A binder for this site on a DUF2493 domain-containing protein has a mixed surface to match. The site is largely helical, with tyrosine, methionine, leucine and alanine lying among amides and charged groups. Covering the nonpolar side chains can favor binding, but any polar group that loses its water in the process needs a new partner.

The target sequence is: MRLVVTGGRDYCDTARIWAALDELHARRPVSVLIEGEARGVDARARVWAKRKGIAVDSYPADWSTGLGAGLQRNEAMVYMGNPDFGLVFPGGRGTAHMRQCLIRAGIPFEDVAP

The starting design, a 78-residue helical minibinder, is: DKDRKRIRNFLDFAKELMESEAERYESELDPEEVYERIVEIFREAREENLREAFKKAIDLAFDFVDRVKEEAERRRRQ

Co-folded model of the target and the binder:
Amino acid sequence: MRLVVTGGRDYCDTARIWAALDELHARRPVSVLIEGEARGVDARARVWAKRKGIAVDSYPADWSTGLGAGLQRNEAMVYMGNPDFGLVFPGGRGTAHMRQCLIRAGIPFEDVAP
Amino acid sequence: DKDRKRIRNFLDFAKELMESEAERYESELDPEEVYERIVEIFREAREENLREAFKKAIDLAFDFVDRVKEEAERRRRQ
Repeated sequence: MRLVVTGGRDYCDTARIWAALDELHARRPVSVLIEGEARGVDARARVWAKRKGIAVDSYPADWSTGLGAGLQRNEAMVYMGNPDFGLVFPGGRGTAHMRQCLIRAGIPFEDVAP
Repeated sequence: DKDRKRIRNFLDFAKELMESEAERYESELDPEEVYERIVEIFREAREENLREAFKKAIDLAFDFVDRVKEEAERRRRQ
């Protein structure tokens, strides 16, 4: 499956991030990891995917387009990335927006408890 | 059919986004023209270039939102 991840820039619990990814991967093999090149969850998920030999589809925000770049990046992750499932780690307003993008697009997701 | 659902979903989102932002900032800019351009992008798209079509469409929608906000900023200064 194509998996999108999101979570806070300050969520840095690598062990928990990798454990959640391992558990999900065992149930539903991940073929592509979709992430937004933020600090925190994104960076750690990217390392996890590299270790597993899983392709990464990265969506950095283009801050030259203004303050809404993060929102635009989140929409690109959904509509260009075409995820089958989402894994949502604890985070702030950017993570909440990404969760809403998944809901609006009808993409199933799982919240990881804090 | 999966792609058609994804396109329809995006078209609904883009229209709602542009209309709501134009209303929020009391803009005279009309989202209709931009929406028609987005529709045409998907009419011309094929399965092999659909990712590029979504990129163009997203950029158009958010460029419209940026123009709405820039207009409001200029109006607030004068």

All structures and outcomes here are computed predictions, and none has been tested experimentally. The binder meets the target with its first and third helices. Each step alters the parent sequence, meaning the best design so far, and is compared with it. Substitutions always refer to the binder.

Step 1 is p.Lys2Arg, at the start of the first helix, where the lysine has no lasting contact with the target. The substitution is predicted to be harmless, with no real gain, and the parent stays. Arg2 does form a salt bridge with target Asp84, but an exposed ion pair competes with water and may be worth little alone.

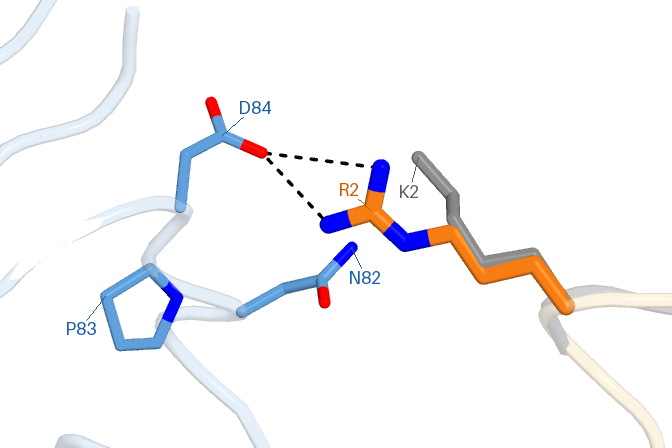
Position 2 in p.Lys2Arg, with the old side chain in gray, the new one in orange, and target Asn82, Pro83 and Asp84 in blue. These views use one predicted model apiece and draw its polar contacts as dashes; the text counts only contacts that most of the models share.

Step 2 combines p.Arg51Glu and p.Asp59Asn in the third helix. Arg51 makes a salt bridge with target Asp57, hydrogen bonds to Tyr59 and rests against Met80, though it lies near the target's like-charged Arg2. Binder Asp59 hydrogen bonds to target Gln72. The pair comes out behind in the prediction and is dropped. The variant cannot be placed reliably on the target. Setting a carboxylate beside Asp57 is a plausible cause, but the two effects cannot be separated.

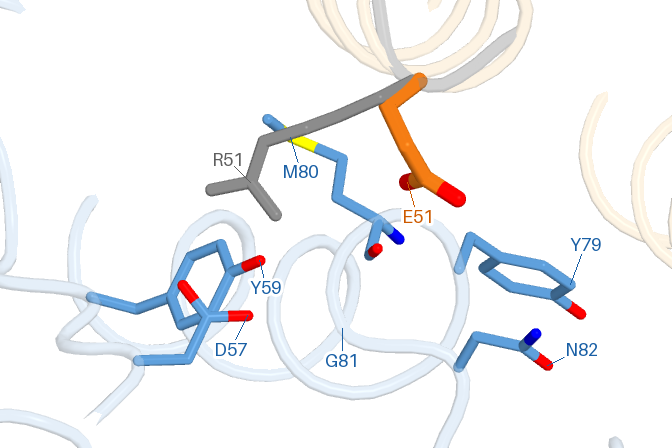
The p.Arg51Glu variant overlaid on the parent's pose, near target Asp57, Tyr59 and Met80.

Step 3 pairs p.Phe10Met with p.Asp66Asn. Phe10, in the first helix, lies against target Tyr79, while Asp66, in the third, only grazes target Thr65. Together they are predicted to be very harmful, and neither is kept. No dependable binding arrangement emerges. A flexible methionine may replace the ring poorly, although the lost charge at position 66 could also contribute.

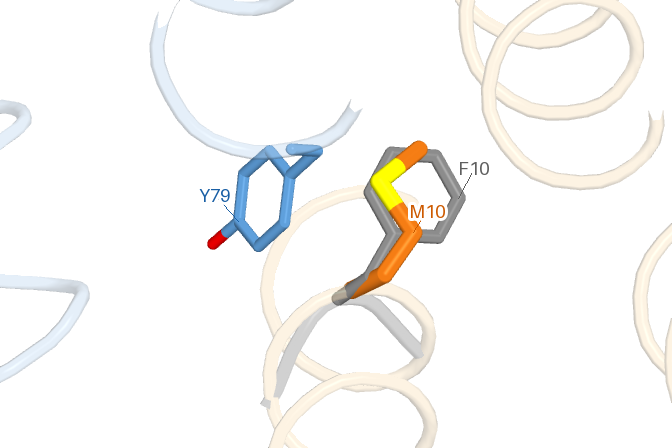
The p.Phe10Met variant overlaid on the parent's pose, beside target Tyr79.

Step 4 is p.Phe54Val, which changes a ring that meets target Tyr79 from the third helix. It comes out far behind in the prediction, so Phe54 stays. The binder's position becomes uncertain. Valine is probably too short to reach the tyrosine, and its branching next to the backbone is also unfavorable in a helix.

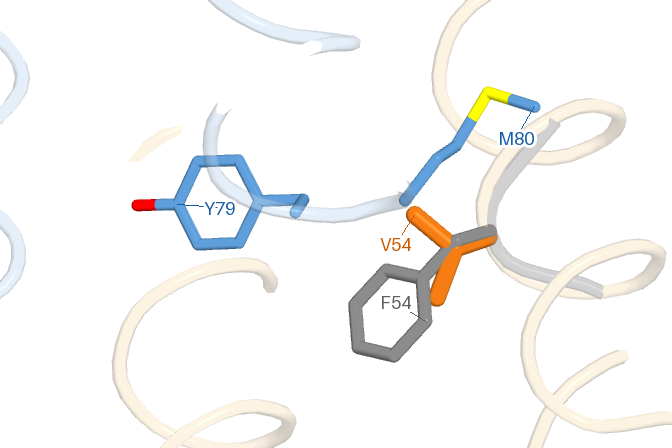
The p.Phe54Val variant overlaid on the parent's pose, with target Tyr79 and Met80.

Step 5 is p.Arg6Val. This first-helix arginine hydrogen bonds to the backbone of target Tyr79 and lies along Asn82. The substitution is predicted to be very harmful and is discarded. The complex has no well-defined geometry, perhaps because valine has neither the reach nor the side-chain donors to serve a backbone carbonyl.

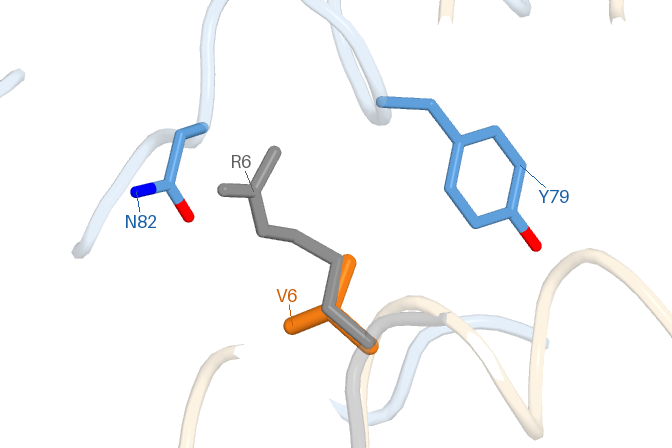
The p.Arg6Val variant overlaid on the parent's pose, with target Tyr79 and Asn82.

Step 6, p.Lys69His, alters a third-helix residue that makes no consistent contact with the target. The variant comes out behind in the prediction and is set aside. Its placement is unreliable, which the contacts do not explain. Histidine's weaker preference for helices and the loss of a positive charge are both possibilities.

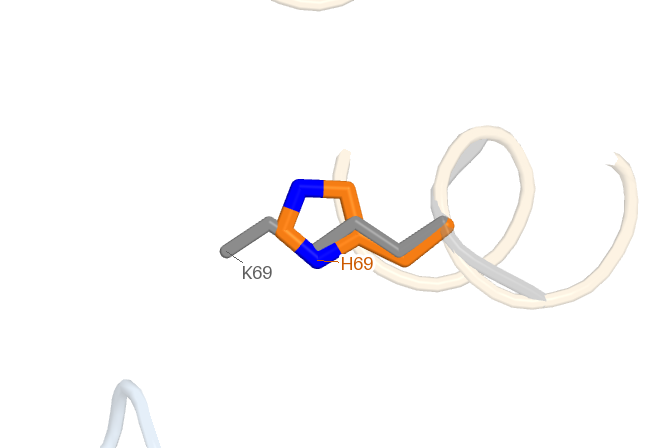
The p.Lys69His variant overlaid on the parent's pose, with no target residue close enough to draw.

Step 7 joins p.Lys2Glu and p.Asp59Glu. The lysine has no regular partner, and the aspartate hydrogen bonds to target Gln72. The combination is predicted to be very harmful, leaving the parent unchanged. No trustworthy complex is obtained. Glu2 might be repelled by target Asp84, or the extra methylene at position 59 might misalign the hydrogen bond.

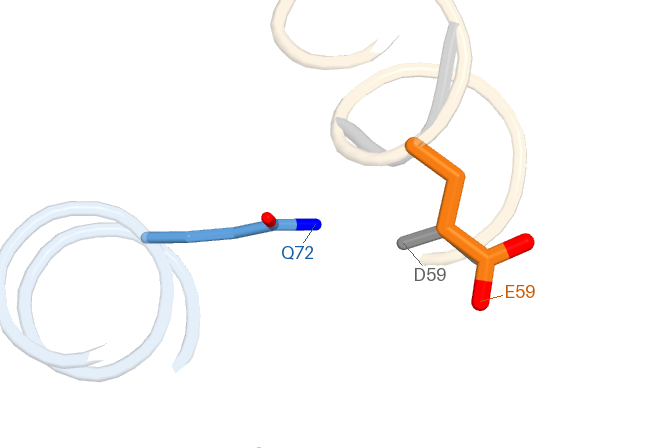
The p.Asp59Glu variant overlaid on the parent's pose, beside target Gln72.

Step 8 introduces p.Lys2Tyr and p.Phe62Met. Lys2 is essentially free of the target, whereas Phe62, in the third helix, covers target Leu71, Gln72 and Glu75. This design comes out far behind in the prediction and is dropped. It finds no convincing position on the target. Losing a broad ring that spans neighboring helical turns seems the likelier cause, though the tyrosine cannot be excluded.

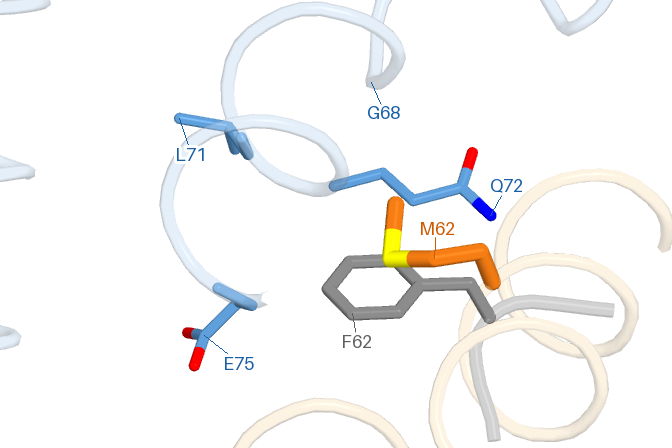
Position 62 in p.Phe62Met, with target Gly68, Leu71, Gln72 and Glu75.

Step 9 makes p.Arg6Thr and p.Phe13His in the first helix. Arg6 engages the target's Tyr79 backbone and Asn82, and Phe13 leans against target Glu75 and Arg104. The pair is predicted to be very harmful and is not kept. How the variant would bind is left unresolved. Threonine is short and branched like the valine of step 5, which could account for the result, so little can be concluded about histidine.

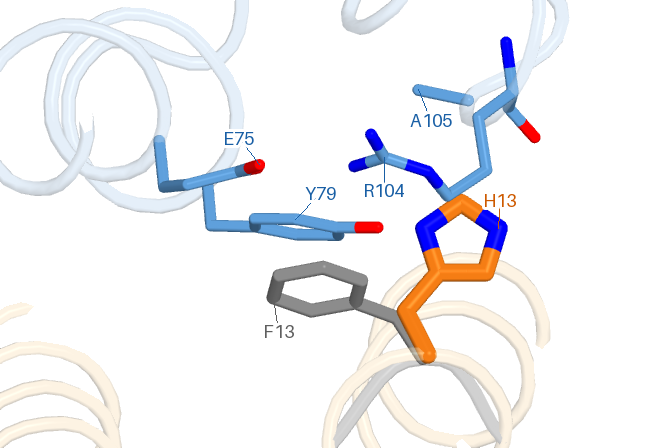
The p.Phe13His variant overlaid on the parent's pose, with target Glu75, Tyr79 and Arg104.

Step 10 is p.Phe10Tyr, which adds a hydroxyl to the ring lying against target Tyr79. It comes out behind in the prediction, and Phe10 remains. The modelled arrangement is no longer dependable. The hydroxyl may crowd its neighbors or be shielded from water without finding a partner.

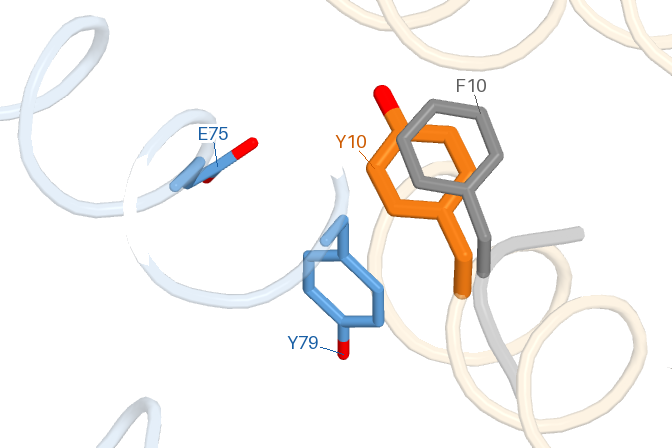
Position 10 in p.Phe10Tyr, with target Glu75 and Tyr79.

Step 11, p.Phe10Leu, puts a branched aliphatic side chain in place of the same ring beside target Tyr79. This is predicted to be very harmful and is discarded. Again the binder cannot be positioned with any certainty. Since tyrosine costs less than leucine or the methionine-containing pair, the position seems to favor a flat aromatic ring, preferably without a polar tip.

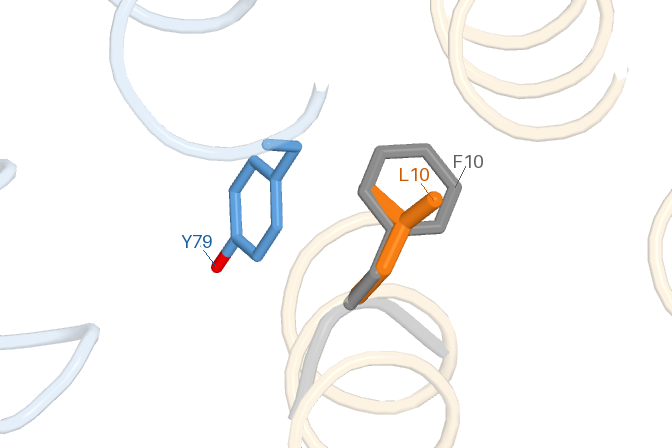
The p.Phe10Leu variant overlaid on the parent's pose, beside target Tyr79.

Step 12 is p.Asn9Asp. In the first helix, Asn9 hydrogen bonds to target Tyr79 and to the backbone of target Arg104. The variant comes out far behind in the prediction, so the asparagine stays. No reliable binding geometry results. Aspartate has nearly the same shape but cannot donate a side-chain hydrogen bond, and its charge may be unwelcome near a backbone carbonyl.

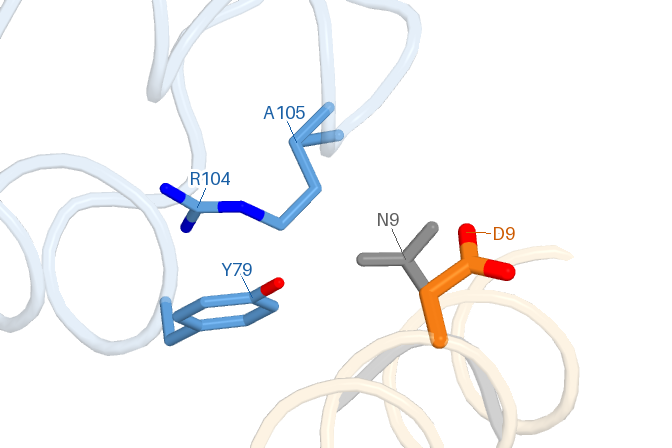
The p.Asn9Asp variant overlaid on the parent's pose, with target Tyr79, Arg104 and Ala105.

Step 13 combines p.Arg6Tyr and p.Phe54Ile. Both original residues engage target Tyr79, the arginine through a backbone hydrogen bond and the phenylalanine through its ring, and Arg6 also touches Asn82. The pair is predicted to be harmful and is not carried forward. The binder adopts a different pose, in which Tyr6 just brushes target Cys12 and Ile54 has no lasting partner. Changing both neighbors of Tyr79 probably removes too much support for the original arrangement.

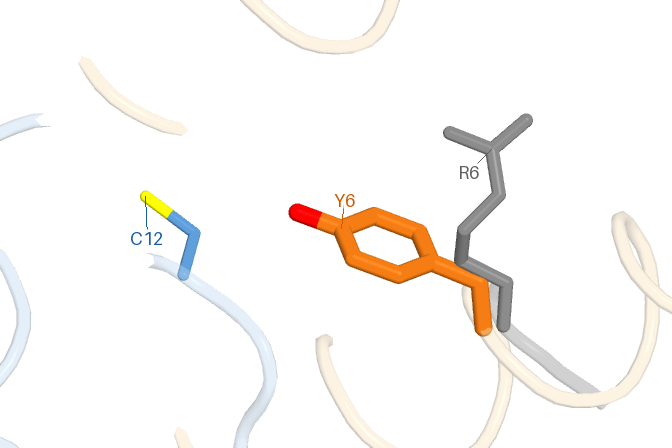
Position 6 in p.Arg6Tyr near target Cys12, with the parent superimposed on the variant.

Step 14 brings together p.Lys2Arg and p.Ile58Leu. Lys2 has no fixed partner, while Ile58, in the third helix, sits against target Gln72, Ala76 and Met80. The design comes out ahead in the prediction and becomes the parent sequence, carrying both substitutions. Arg2 forms a salt bridge with target Asp84 and a hydrogen bond to Asn82. Leu58 keeps Ala76 and Met80 but trades Gln72 for Glu75, and binder Phe13 now reaches target Tyr79.

Leucine branches farther from the backbone than isoleucine, which suits a helix and may let the surfaces settle together. Because p.Lys2Arg alone changes little, leucine probably matters here, but it is not tested separately and the two may cooperate.

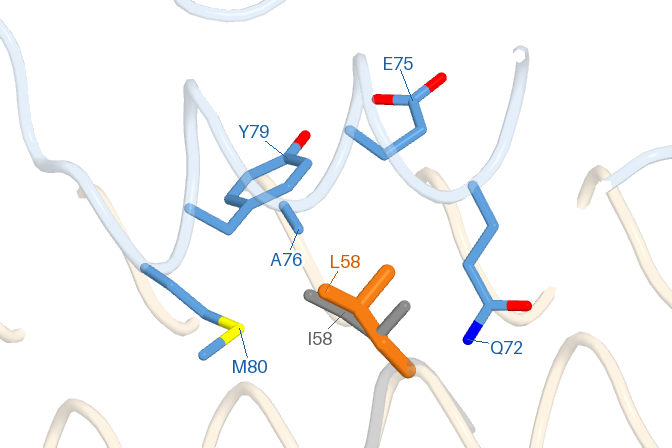
Position 58 in p.Ile58Leu, with target Gln72, Glu75, Ala76, Tyr79 and Met80.

Step 15 is p.Phe13Met, at a ring that now touches target Glu75, Tyr79 and Arg104. The substitution is predicted to be very helpful, and the variant takes over as the parent sequence. Met13 touches the same residues, while binder Asn9 loses its hydrogen bonds to target Tyr79 and the Arg104 backbone. The contacts alone therefore do not explain the gain. A flexible, nonpolar chain may fit between the tyrosine and the long charged side chains more comfortably than a rigid ring.

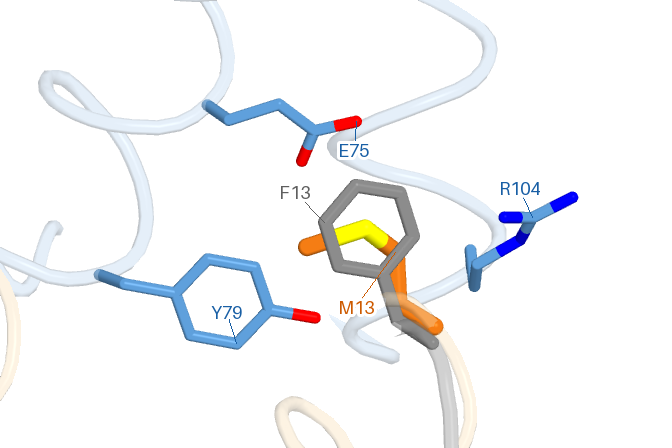
Position 13 in p.Phe13Met, with target Glu75, Tyr79 and Arg104.

Step 16, p.Ile41Val, trims a methyl group from a second-helix residue with no regular target contact. It comes out level in the prediction and is not adopted. Val41 likewise stays clear of the target. Binder Arg2 gains a hydrogen bond to the backbone of target Pro83, apparently to little effect.

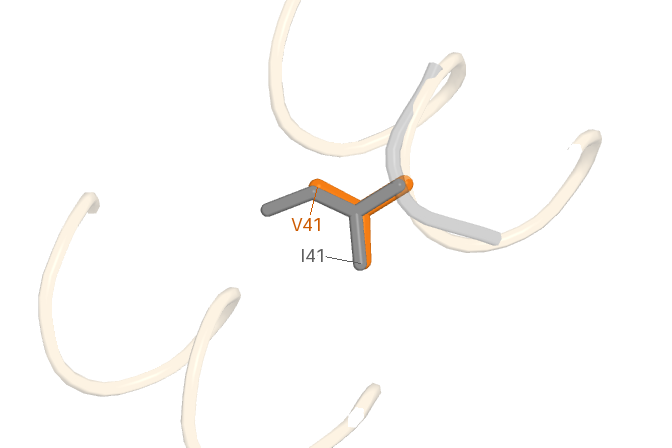
Position 41 in p.Ile41Val, with no target residue close enough to draw.

Step 17 pairs p.Asn9Ser with p.Glu40Arg. Asn9 by now only skims target Tyr79, Arg104 and Ala105, and Glu40, in the second helix, has no partner on the target. The pair is predicted to be harmless but no better, so the parent stands. Ser9 nestles against Tyr79 and hydrogen bonds to it through both side chain and backbone, while Arg40 stays out of the interface. Binder Arg6 also settles against Tyr79, and binder Arg2 bonds to the target's Pro83 backbone. More contacts evidently need not improve a prediction, perhaps because new hydrogen bonds merely replace those made with water.

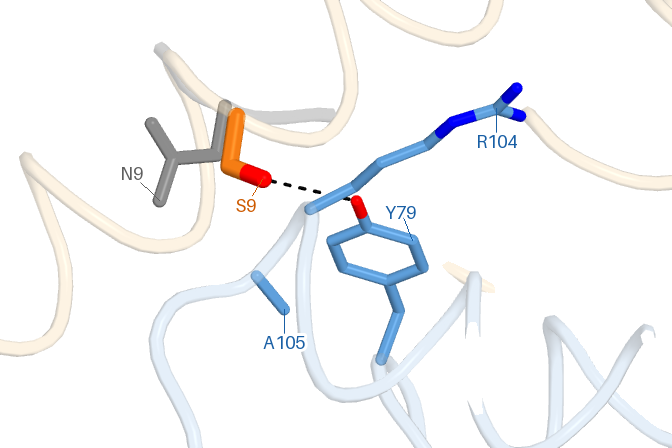
Position 9 in p.Asn9Ser, with target Tyr79, Arg104 and Ala105.

Step 18 is p.Glu47Pro, in the loop before the third helix, where the glutamate does not engage the target. The variant comes out even in the prediction and is not kept. Pro47 makes no lasting contact either, and the loop presumably accommodates its restricted backbone.

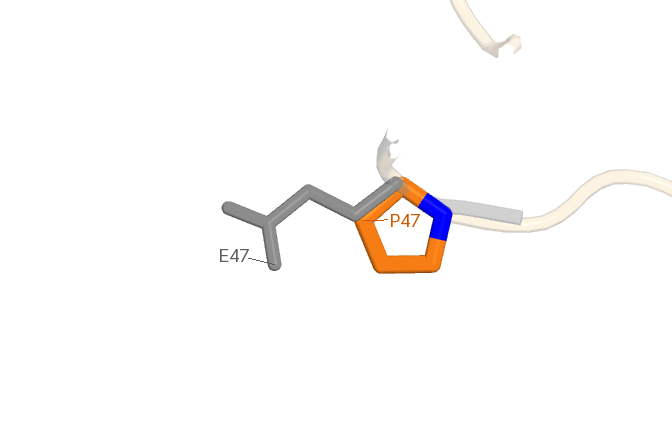
Position 47 in p.Glu47Pro, with no target residue close enough to draw.

The best design overall is the one from step 15, carrying p.Lys2Arg, p.Phe13Met and p.Ile58Leu. It comes out far ahead of the starting design in the prediction, with a confidently modelled interface that also includes a salt bridge from binder Glu16 to target Arg104.

Its sequence is: DRDRKRIRNFLDMAKELMESEAERYESELDPEEVYERIVEIFREAREENLREAFKKALDLAFDFVDRVKEEAERRRRQ

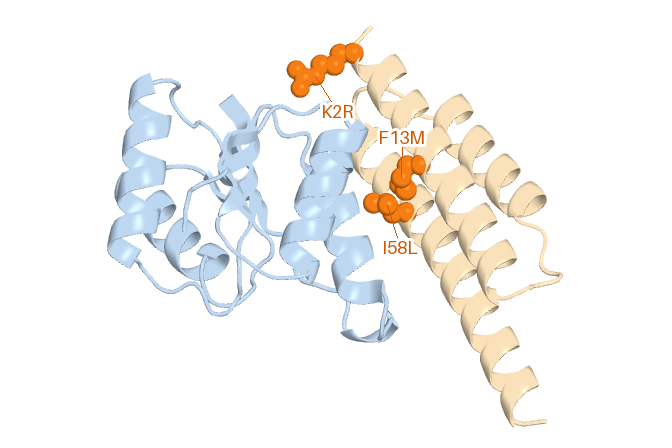
The final complex, with the target in pale blue, the binder in pale orange and the side chains that differ from the start as orange spheres.

The predictions favor a binder that surrounds target Tyr79, with phenylalanines at positions 10 and 54, a flexible methionine at 13 and a long hydrogen-bond donor, Arg6, reaching the target backbone. Along the same target helix, the favored design sets Leu58 against Glu75, Ala76 and Met80, Lys55 against Met80, and Phe62 over Leu71, Gln72 and Glu75. Around these it places polar partners: binder Arg51 for Asp57 and Tyr59, Asp59 for Gln72, Glu16 for Arg104 and Arg2 for Asp84. The evidence for positions 51, 58, 59 and 62 comes only from paired substitutions, and positions 16 and 55 are never varied.

The predictions disfavor short branched residues at positions 6 and 54, aliphatic or hydroxylated replacements for Phe10, and histidine at 69. They also argue against aspartate at 9, where neutral asparagine or serine is tolerated, and less certainly against acids at 2 and 51, which face the target's own carboxylates. Positions 40, 41 and 47 accept the changes tried without gain. What this target appears to reward most is a close fit of side-chain shape around Tyr79 and its helix.